Substitutions in an antibody Fv against a TipAS antibiotic-recognition domain

The target was a TipAS antibiotic-recognition domain-containing protein from Coriobacteriia.

Target sequence: MRVMTTEDSFEAMNREGLQQFEETYGTEARERYGNDAIDASNERMMNLTRDEWDAKELLEEAIKVQLRLARATDDPSSPEAAELAAMHRKWITVHWGPGFDTATYLALAHGYLADPRFTKYYDDAAGVGATEFLVQAVEAANT

Starting Fv, numbered sequentially along each chain: VH: QITLKESGPTLVKPTQTLTLTCTVSGFSLKRYAVHWIRQPPGKALEWLGVIWSKGYTYYNAAFMSRLTITKDNSKNQVVLTMNNMDPVDTATYYCARQGLSRKDSFYWGQGTLVTVSS VL: DIQMTQSPSSLSASVGDRVTITCKASQDIDEFLAWYQQKPGKAPKLLIYDATNRHTGVPDRFSGSGYGTDFTFTISSLQPEDIATYFCQQQLSIPLTFGQGTKLEIK

Co-folded model of the target and the binder:
Amino acid sequence: MRVMTTEDSFEAMNREGLQQFEETYGTEARERYGNDAIDASNERMMNLTRDEWDAKELLEEAIKVQLRLARATDDPSSPEAAELAAMHRKWITVHWGPGFDTATYLALAHGYLADPRFTKYYDDAAGVGATEFLVQAVEAANT
Amino acid sequence: QITLKESGPTLVKPTQTLTLTCTVSGFSLKRYAVHWIRQPPGKALEWLGVIWSKGYTYYNAAFMSRLTITKDNSKNQVVLTMNNMDPVDTATYYCARQGLSRKDSFYWGQGTLVTVSS
Amino acid sequence: DIQMTQSPSSLSASVGDRVTITCKASQDIDEFLAWYQQKPGKAPKLLIYDATNRHTGVPDRFSGSGYGTDFTFTISSLQPEDIATYFCQQQLSIPLTFGQGTKLEIK
């Protein structure tokens, strides 16, 4: 039995995650954002260090926790909702790179309500209506 | 004060199309999702579908072939259209606003009974 | 779809009795369960949200417990005005689904 190095194990795990994303969302994402953007995002993910990858994964989970907290305020303009929007934009920046503009980010967020798979992803984290809240929090923070 | 009121015909013949209007006040359709739910006499509530604040819709798979939900934000109206009505579709039809918080998760209209009969 | 199984379907009890109704979800819904009271000819009234929290103005005799798949609704001391049908609703994700209801009567 061959013992894999830490870098070998991380690279294999990272490749599996990107492969799952491509199988689940890849066709629609490429139709929506273009092949170049998705290829660049995949390259950014493969170039992450283990520490950067772990931080991205923790941020994703922290966004779900913050979404539950922010919804409790009943206010997409609350400080809790503003923090949610900032965390979410930071997480998106890991995938898209630092150069995307606010209009592009708003369009991405609005798309979460158009695609029931993304609607379900956030609603499963914080209950029905959570995606609606996230979109409104993103709007409040960026307009 | 948040209110929702369902209006439309109370009697529909089989095969006809049902159109119900939910008129809302006390909140903006630009900010809140509205759901349609029905309750056949003596039976459980059944979720029909939702229209999100941005106008996107999602329908229960059991009804999606004959169900359309639309809205007019300026008129404060959400409209349910259901084609090819059958006696089994006899039910009280409700619209309900989904809250942004968990505390006020749904505000219900009073409902309107629709009977489907020859 | 998440199926909600509620029991019992009907229940008869005396004023002052403790009443217990259960709902079981076909998959984990965390705390995202609501309990409603519905009187004849009326819209449902929210009693309990997120499994355990009383909605504003709901008397202390109404309570809920549970997390995940198994949920319980309790009336600690039944009052004459509590004659109604009670049902649960999962609020995790669409399609939203409901228990079939429990018709509560006073002996």

All structures and binding effects here were computed, and none was checked by experiment.

The first mutant, heavy-chain S101I in CDR-H3, was predicted to bind much more weakly than the starting design. The serine had rested against target D74 and hydrogen-bonded to it through its backbone. Isoleucine touched target A72 and D74 but lost that bond. Heavy-chain L100 also left target P76, and heavy-chain R102 lost its hydrogen bond to the target V128 backbone. The branched side chain probably disturbed the loop, and a new hydrogen bond from light-chain S93 to target K120 did not compensate.

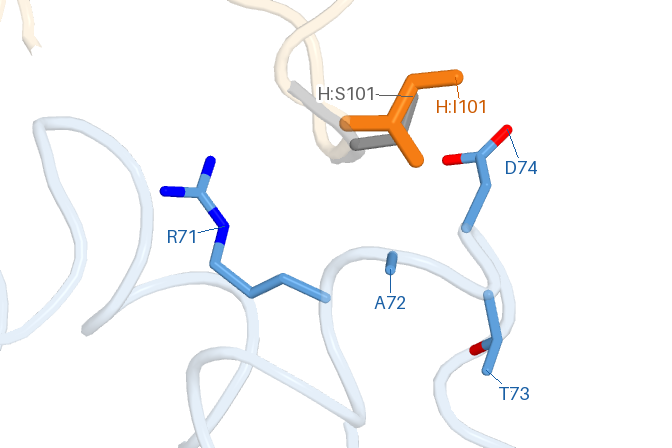
Heavy-chain S101I, with the old side chain in gray, the new one in orange and target R71, A72, T73 and D74 in blue. The close-ups each come from a single predicted structure, whose polar contacts are dashed; the discussion ignores those that don't recur across predictions.

Heavy-chain Q98Y, also in CDR-H3, raised predicted affinity over the starting design. Both glutamine and tyrosine lay against target V128, but an aromatic ring plausibly covered that hydrophobic side chain better than a polar amide. The gain came even though heavy-chain R102 lost its hydrogen bond to the target V128 backbone. This mutant became the best design so far.

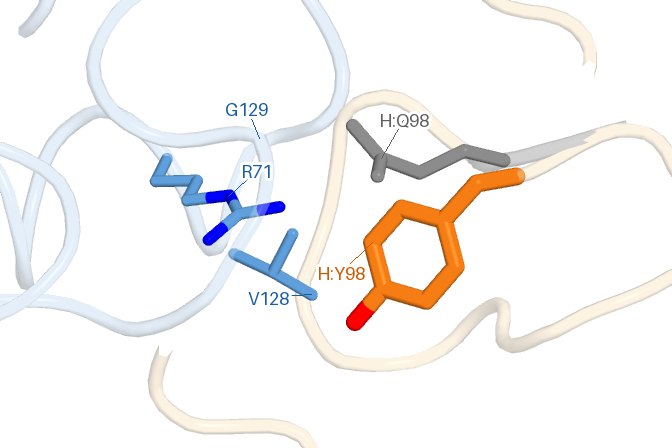
Heavy-chain Q98Y beside target R71, V128 and G129.

On that background, light-chain L92W in CDR-L3 gave a far poorer predicted binder. Leucine had packed against target D124 while its backbone hydrogen-bonded to that of target V128. The mutant could not be placed reliably on the target, so its contacts were unknown. The indole may have been too bulky for a spot where the backbones came so close.

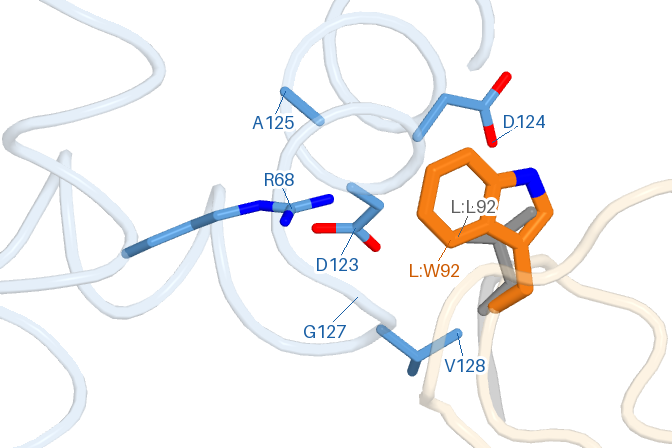
Light-chain L92W with target R68, D124, G127 and V128.

With heavy-chain Y56Q in CDR-H2, predicted affinity fell below that of the best design so far. Tyrosine had covered target L113 and A114. Glutamine still reached both and added a hydrogen bond to the target H110 backbone, while heavy-chain S53 gained one to target Q136. A broad ring on this nonpolar patch was apparently worth more than the added polar contacts, and the tyrosine stayed.

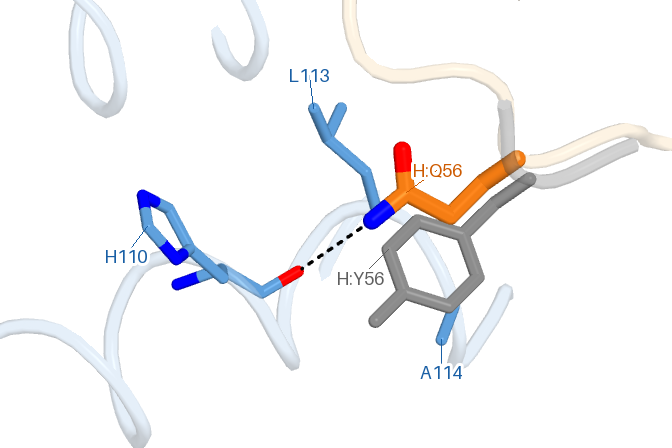
Heavy-chain Y56Q next to target H110, L113 and A114.

The predicted effect of light-chain I94W in CDR-L3 was strongly negative. Isoleucine had only grazed target V128, whereas tryptophan pressed against target D123 and V128 and hydrogen-bonded to the aspartate. Heavy-chain L100 also gained contact with target Q136. However, the backbone bond between light-chain L92 and target V128 disappeared, and heavy-chain K54 came away from target L113. Making room for the large ring seemed to shift the Fv at the expense of existing interactions.

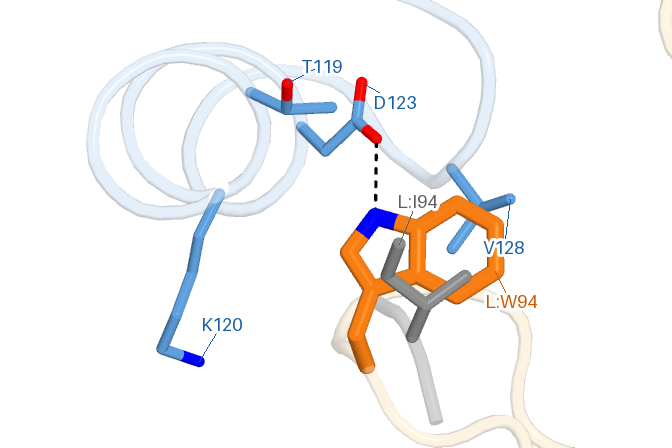
Light-chain I94W among target T119, K120, D123 and V128.

Heavy-chain Y98E was predicted to bind much more weakly than the best design so far. Glutamate kept the tyrosine's contact with target V128 and added a hydrogen bond to the target G129 backbone, and heavy-chain R102 regained its bond to target V128. The likely cost was removing the ring and partly burying a charge beside a hydrophobic residue, which those bonds could not repay.

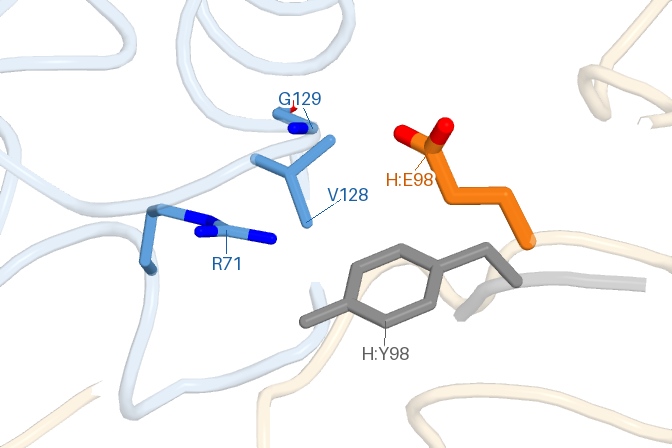
Heavy-chain Y98E with target R71, V128 and G129.

In CDR-H1, heavy-chain R31I lowered predicted affinity. Arginine and isoleucine made the same backbone hydrogen bond to target Q136, so the contacts did not explain the drop. Arginine may have offered longer-range attraction to this acidic target, and it was retained.

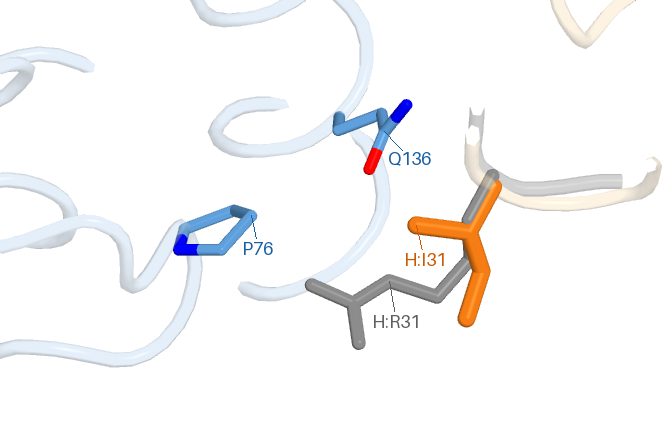
Heavy-chain R31I near target P76 and Q136.

Heavy-chain K54E in CDR-H2 made a much poorer predicted binder. Lysine had lain along target L113 and formed a salt bridge with target E139. No dependable bound structure emerged for the mutant, but reversing the charge would be expected to turn that attraction into repulsion.

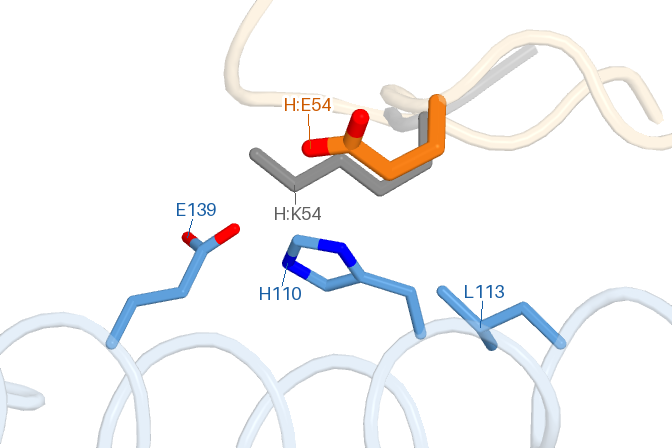
Heavy-chain K54E laid onto the earlier design's pose, with target H110, L113 and E139.

Predicted affinity also fell with heavy-chain R102Y in CDR-H3. In the best design so far, the arginine only brushed target R71 and A126. Tyrosine made similarly slight contact with target A72, and the backbone of heavy-chain A33 gained a hydrogen bond to target E132. These changes gave no clear reason for the decline, although losing a positive charge may have mattered.

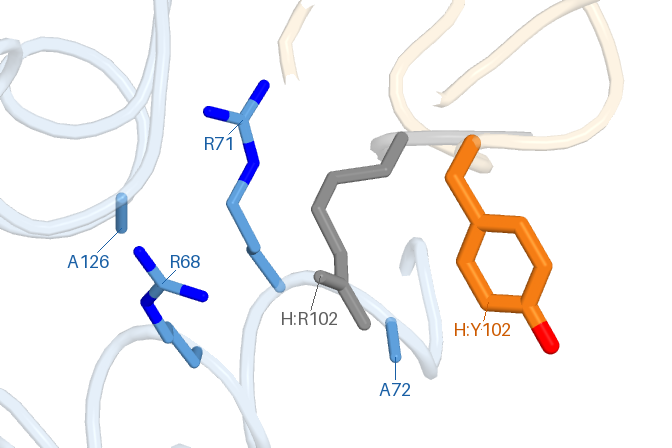
Heavy-chain R102Y beside target R68, R71, A72 and A126.

Light-chain F32M in CDR-L1 was predicted to bind more tightly than the best design so far. Phenylalanine had contacted target R68, A126 and G127, and methionine kept only the latter pair. Other changes clustered around target D74: heavy-chain L100 now packed against it, heavy-chain S101 traded packing for a further hydrogen bond, and heavy-chain K103 formed a salt bridge. Light-chain S93 lost its hydrogen bond to target D124. The flexible methionine may have helped indirectly by letting CDR-H3 settle onto the aspartate. The substitution was carried forward alongside heavy-chain Q98Y.

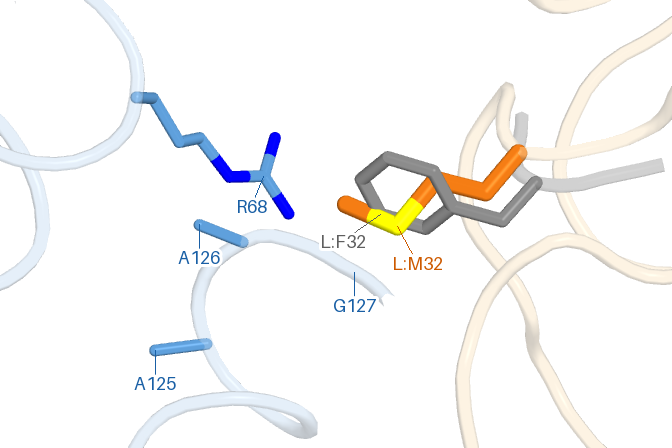
Light-chain F32M with target R68, A125, A126 and G127.

Against this updated design, heavy-chain S101Q had a negative predicted effect. Glutamine touched target A72 and D74 and hydrogen-bonded to the alanine's backbone, but the serine's bonds to target D74 were gone, as was the salt bridge from heavy-chain K103. New hydrogen bonds from light-chain S93 to target K120 and D124 did not make up the difference. Together with the isoleucine result, this suggested that the position suited a small residue able to bond closely to the aspartate.

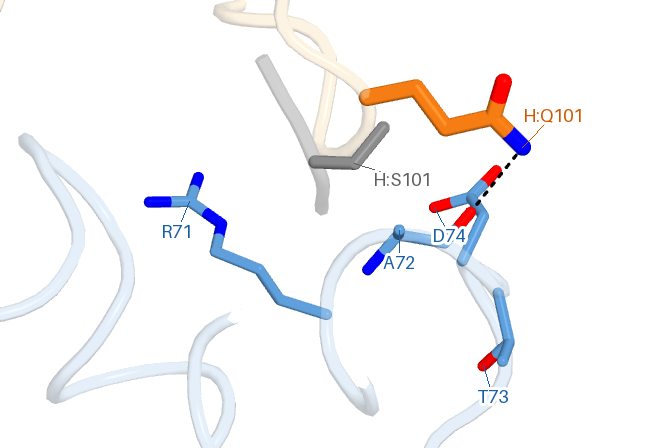
Heavy-chain S101Q alongside target R71, A72, T73 and D74.

Heavy-chain K103H in CDR-H3 left predicted affinity essentially unchanged. Histidine gave up the salt bridge to target D74 and leaned on target A72. Heavy-chain S101 exchanged a hydrogen bond to target D74 for packing on both of those residues, and light-chain S93 regained its bond to target D124. Either the gains offset the losses or the salt bridge contributed little. The lysine was kept.

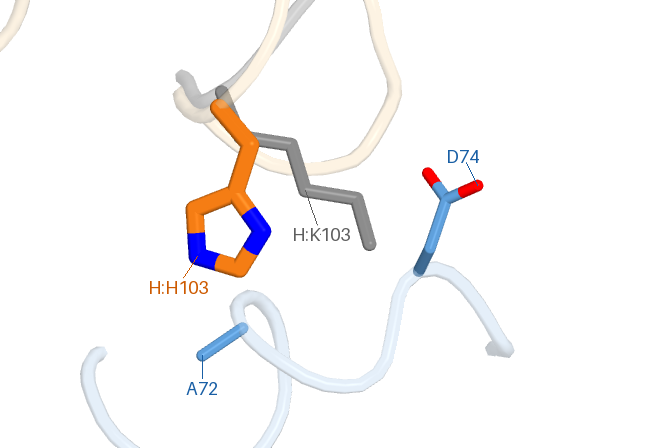
Heavy-chain K103H near target A72 and D74.

The predicted effect of heavy-chain Y98F was about neutral. Phenylalanine sat against target V128 as tyrosine had, and heavy-chain D104 was no longer close to the like charge of target D74. Given the poorer results with glutamine and glutamate, the ring appeared to be the useful feature and the hydroxyl dispensable. Tyrosine remained in the design.

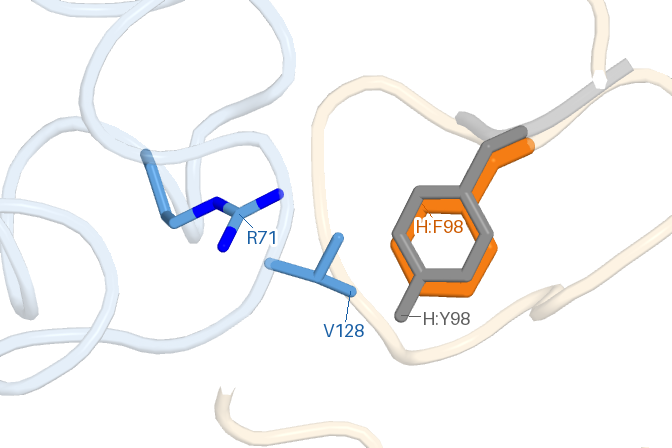
Heavy-chain Y98F beside target R71 and V128.

Heavy-chain R102G was a poorer predicted binder than the best design so far. In this background, arginine hydrogen-bonded to the target A126 backbone while sitting near the positive charge of target R71. Glycine removed both interactions and hardly reached target R71. Target D74 lost its salt bridge with heavy-chain K103, and a hydrogen bond from heavy-chain S101 gave way to packing, although light-chain S93 and I94 gained bonds to target D124 and K120, respectively. Since tyrosine had also fared worse here, arginine's charge may have been useful overall, and glycine may additionally have loosened the loop.

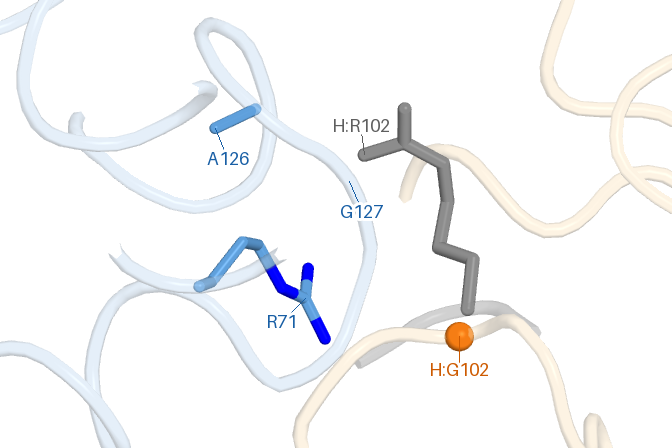
Heavy-chain R102G with target R71, A126 and G127.

The best design overall was heavy-chain Q98Y + light-chain F32M. It had a confidently modeled interface and was predicted to bind much more tightly than the starting Fv.

Final sequence: VH: QITLKESGPTLVKPTQTLTLTCTVSGFSLKRYAVHWIRQPPGKALEWLGVIWSKGYTYYNAAFMSRLTITKDNSKNQVVLTMNNMDPVDTATYYCARYGLSRKDSFYWGQGTLVTVSS VL: DIQMTQSPSSLSASVGDRVTITCKASQDIDEMLAWYQQKPGKAPKLLIYDATNRHTGVPDRFSGSGYGTDFTFTISSLQPEDIATYFCQQQLSIPLTFGQGTKLEIK

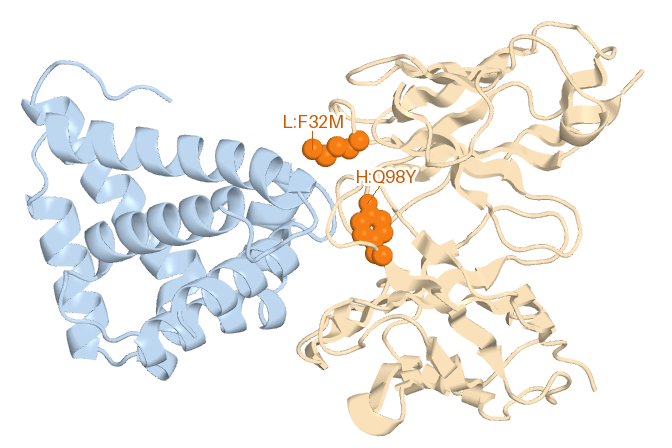
The final complex, with the target in pale blue, the Fv in pale orange and the side chains from heavy-chain Q98Y + light-chain F32M as orange spheres.

Taken together, the predictions favored an aromatic ring at heavy-chain 98 against target V128 and tyrosine at heavy-chain 56 over target L113 and A114. They preferred methionine to phenylalanine at light-chain 32, beside target A126 and G127. Among polar residues, they favored a small serine at heavy-chain 101 for target D74, lysine at heavy-chain 54 for target E139 and, for less clear reasons, arginine at heavy-chain 31 and 102. Heavy-chain 103 accepted lysine or histidine. Other contacts persisted but were never probed, including light-chain D30 and E31 with target R68, heavy-chain W52 with target L113 and T119, and heavy-chain S53 with target E132.

The predictions disfavored glutamate at heavy-chain 54 or 98, larger residues at heavy-chain 101, and tryptophan at light-chain 92 or 94, near the backbone pairing with target V128. Extra hydrogen bonds did not help when they came at the cost of that pairing or of an aromatic ring on a hydrophobic patch.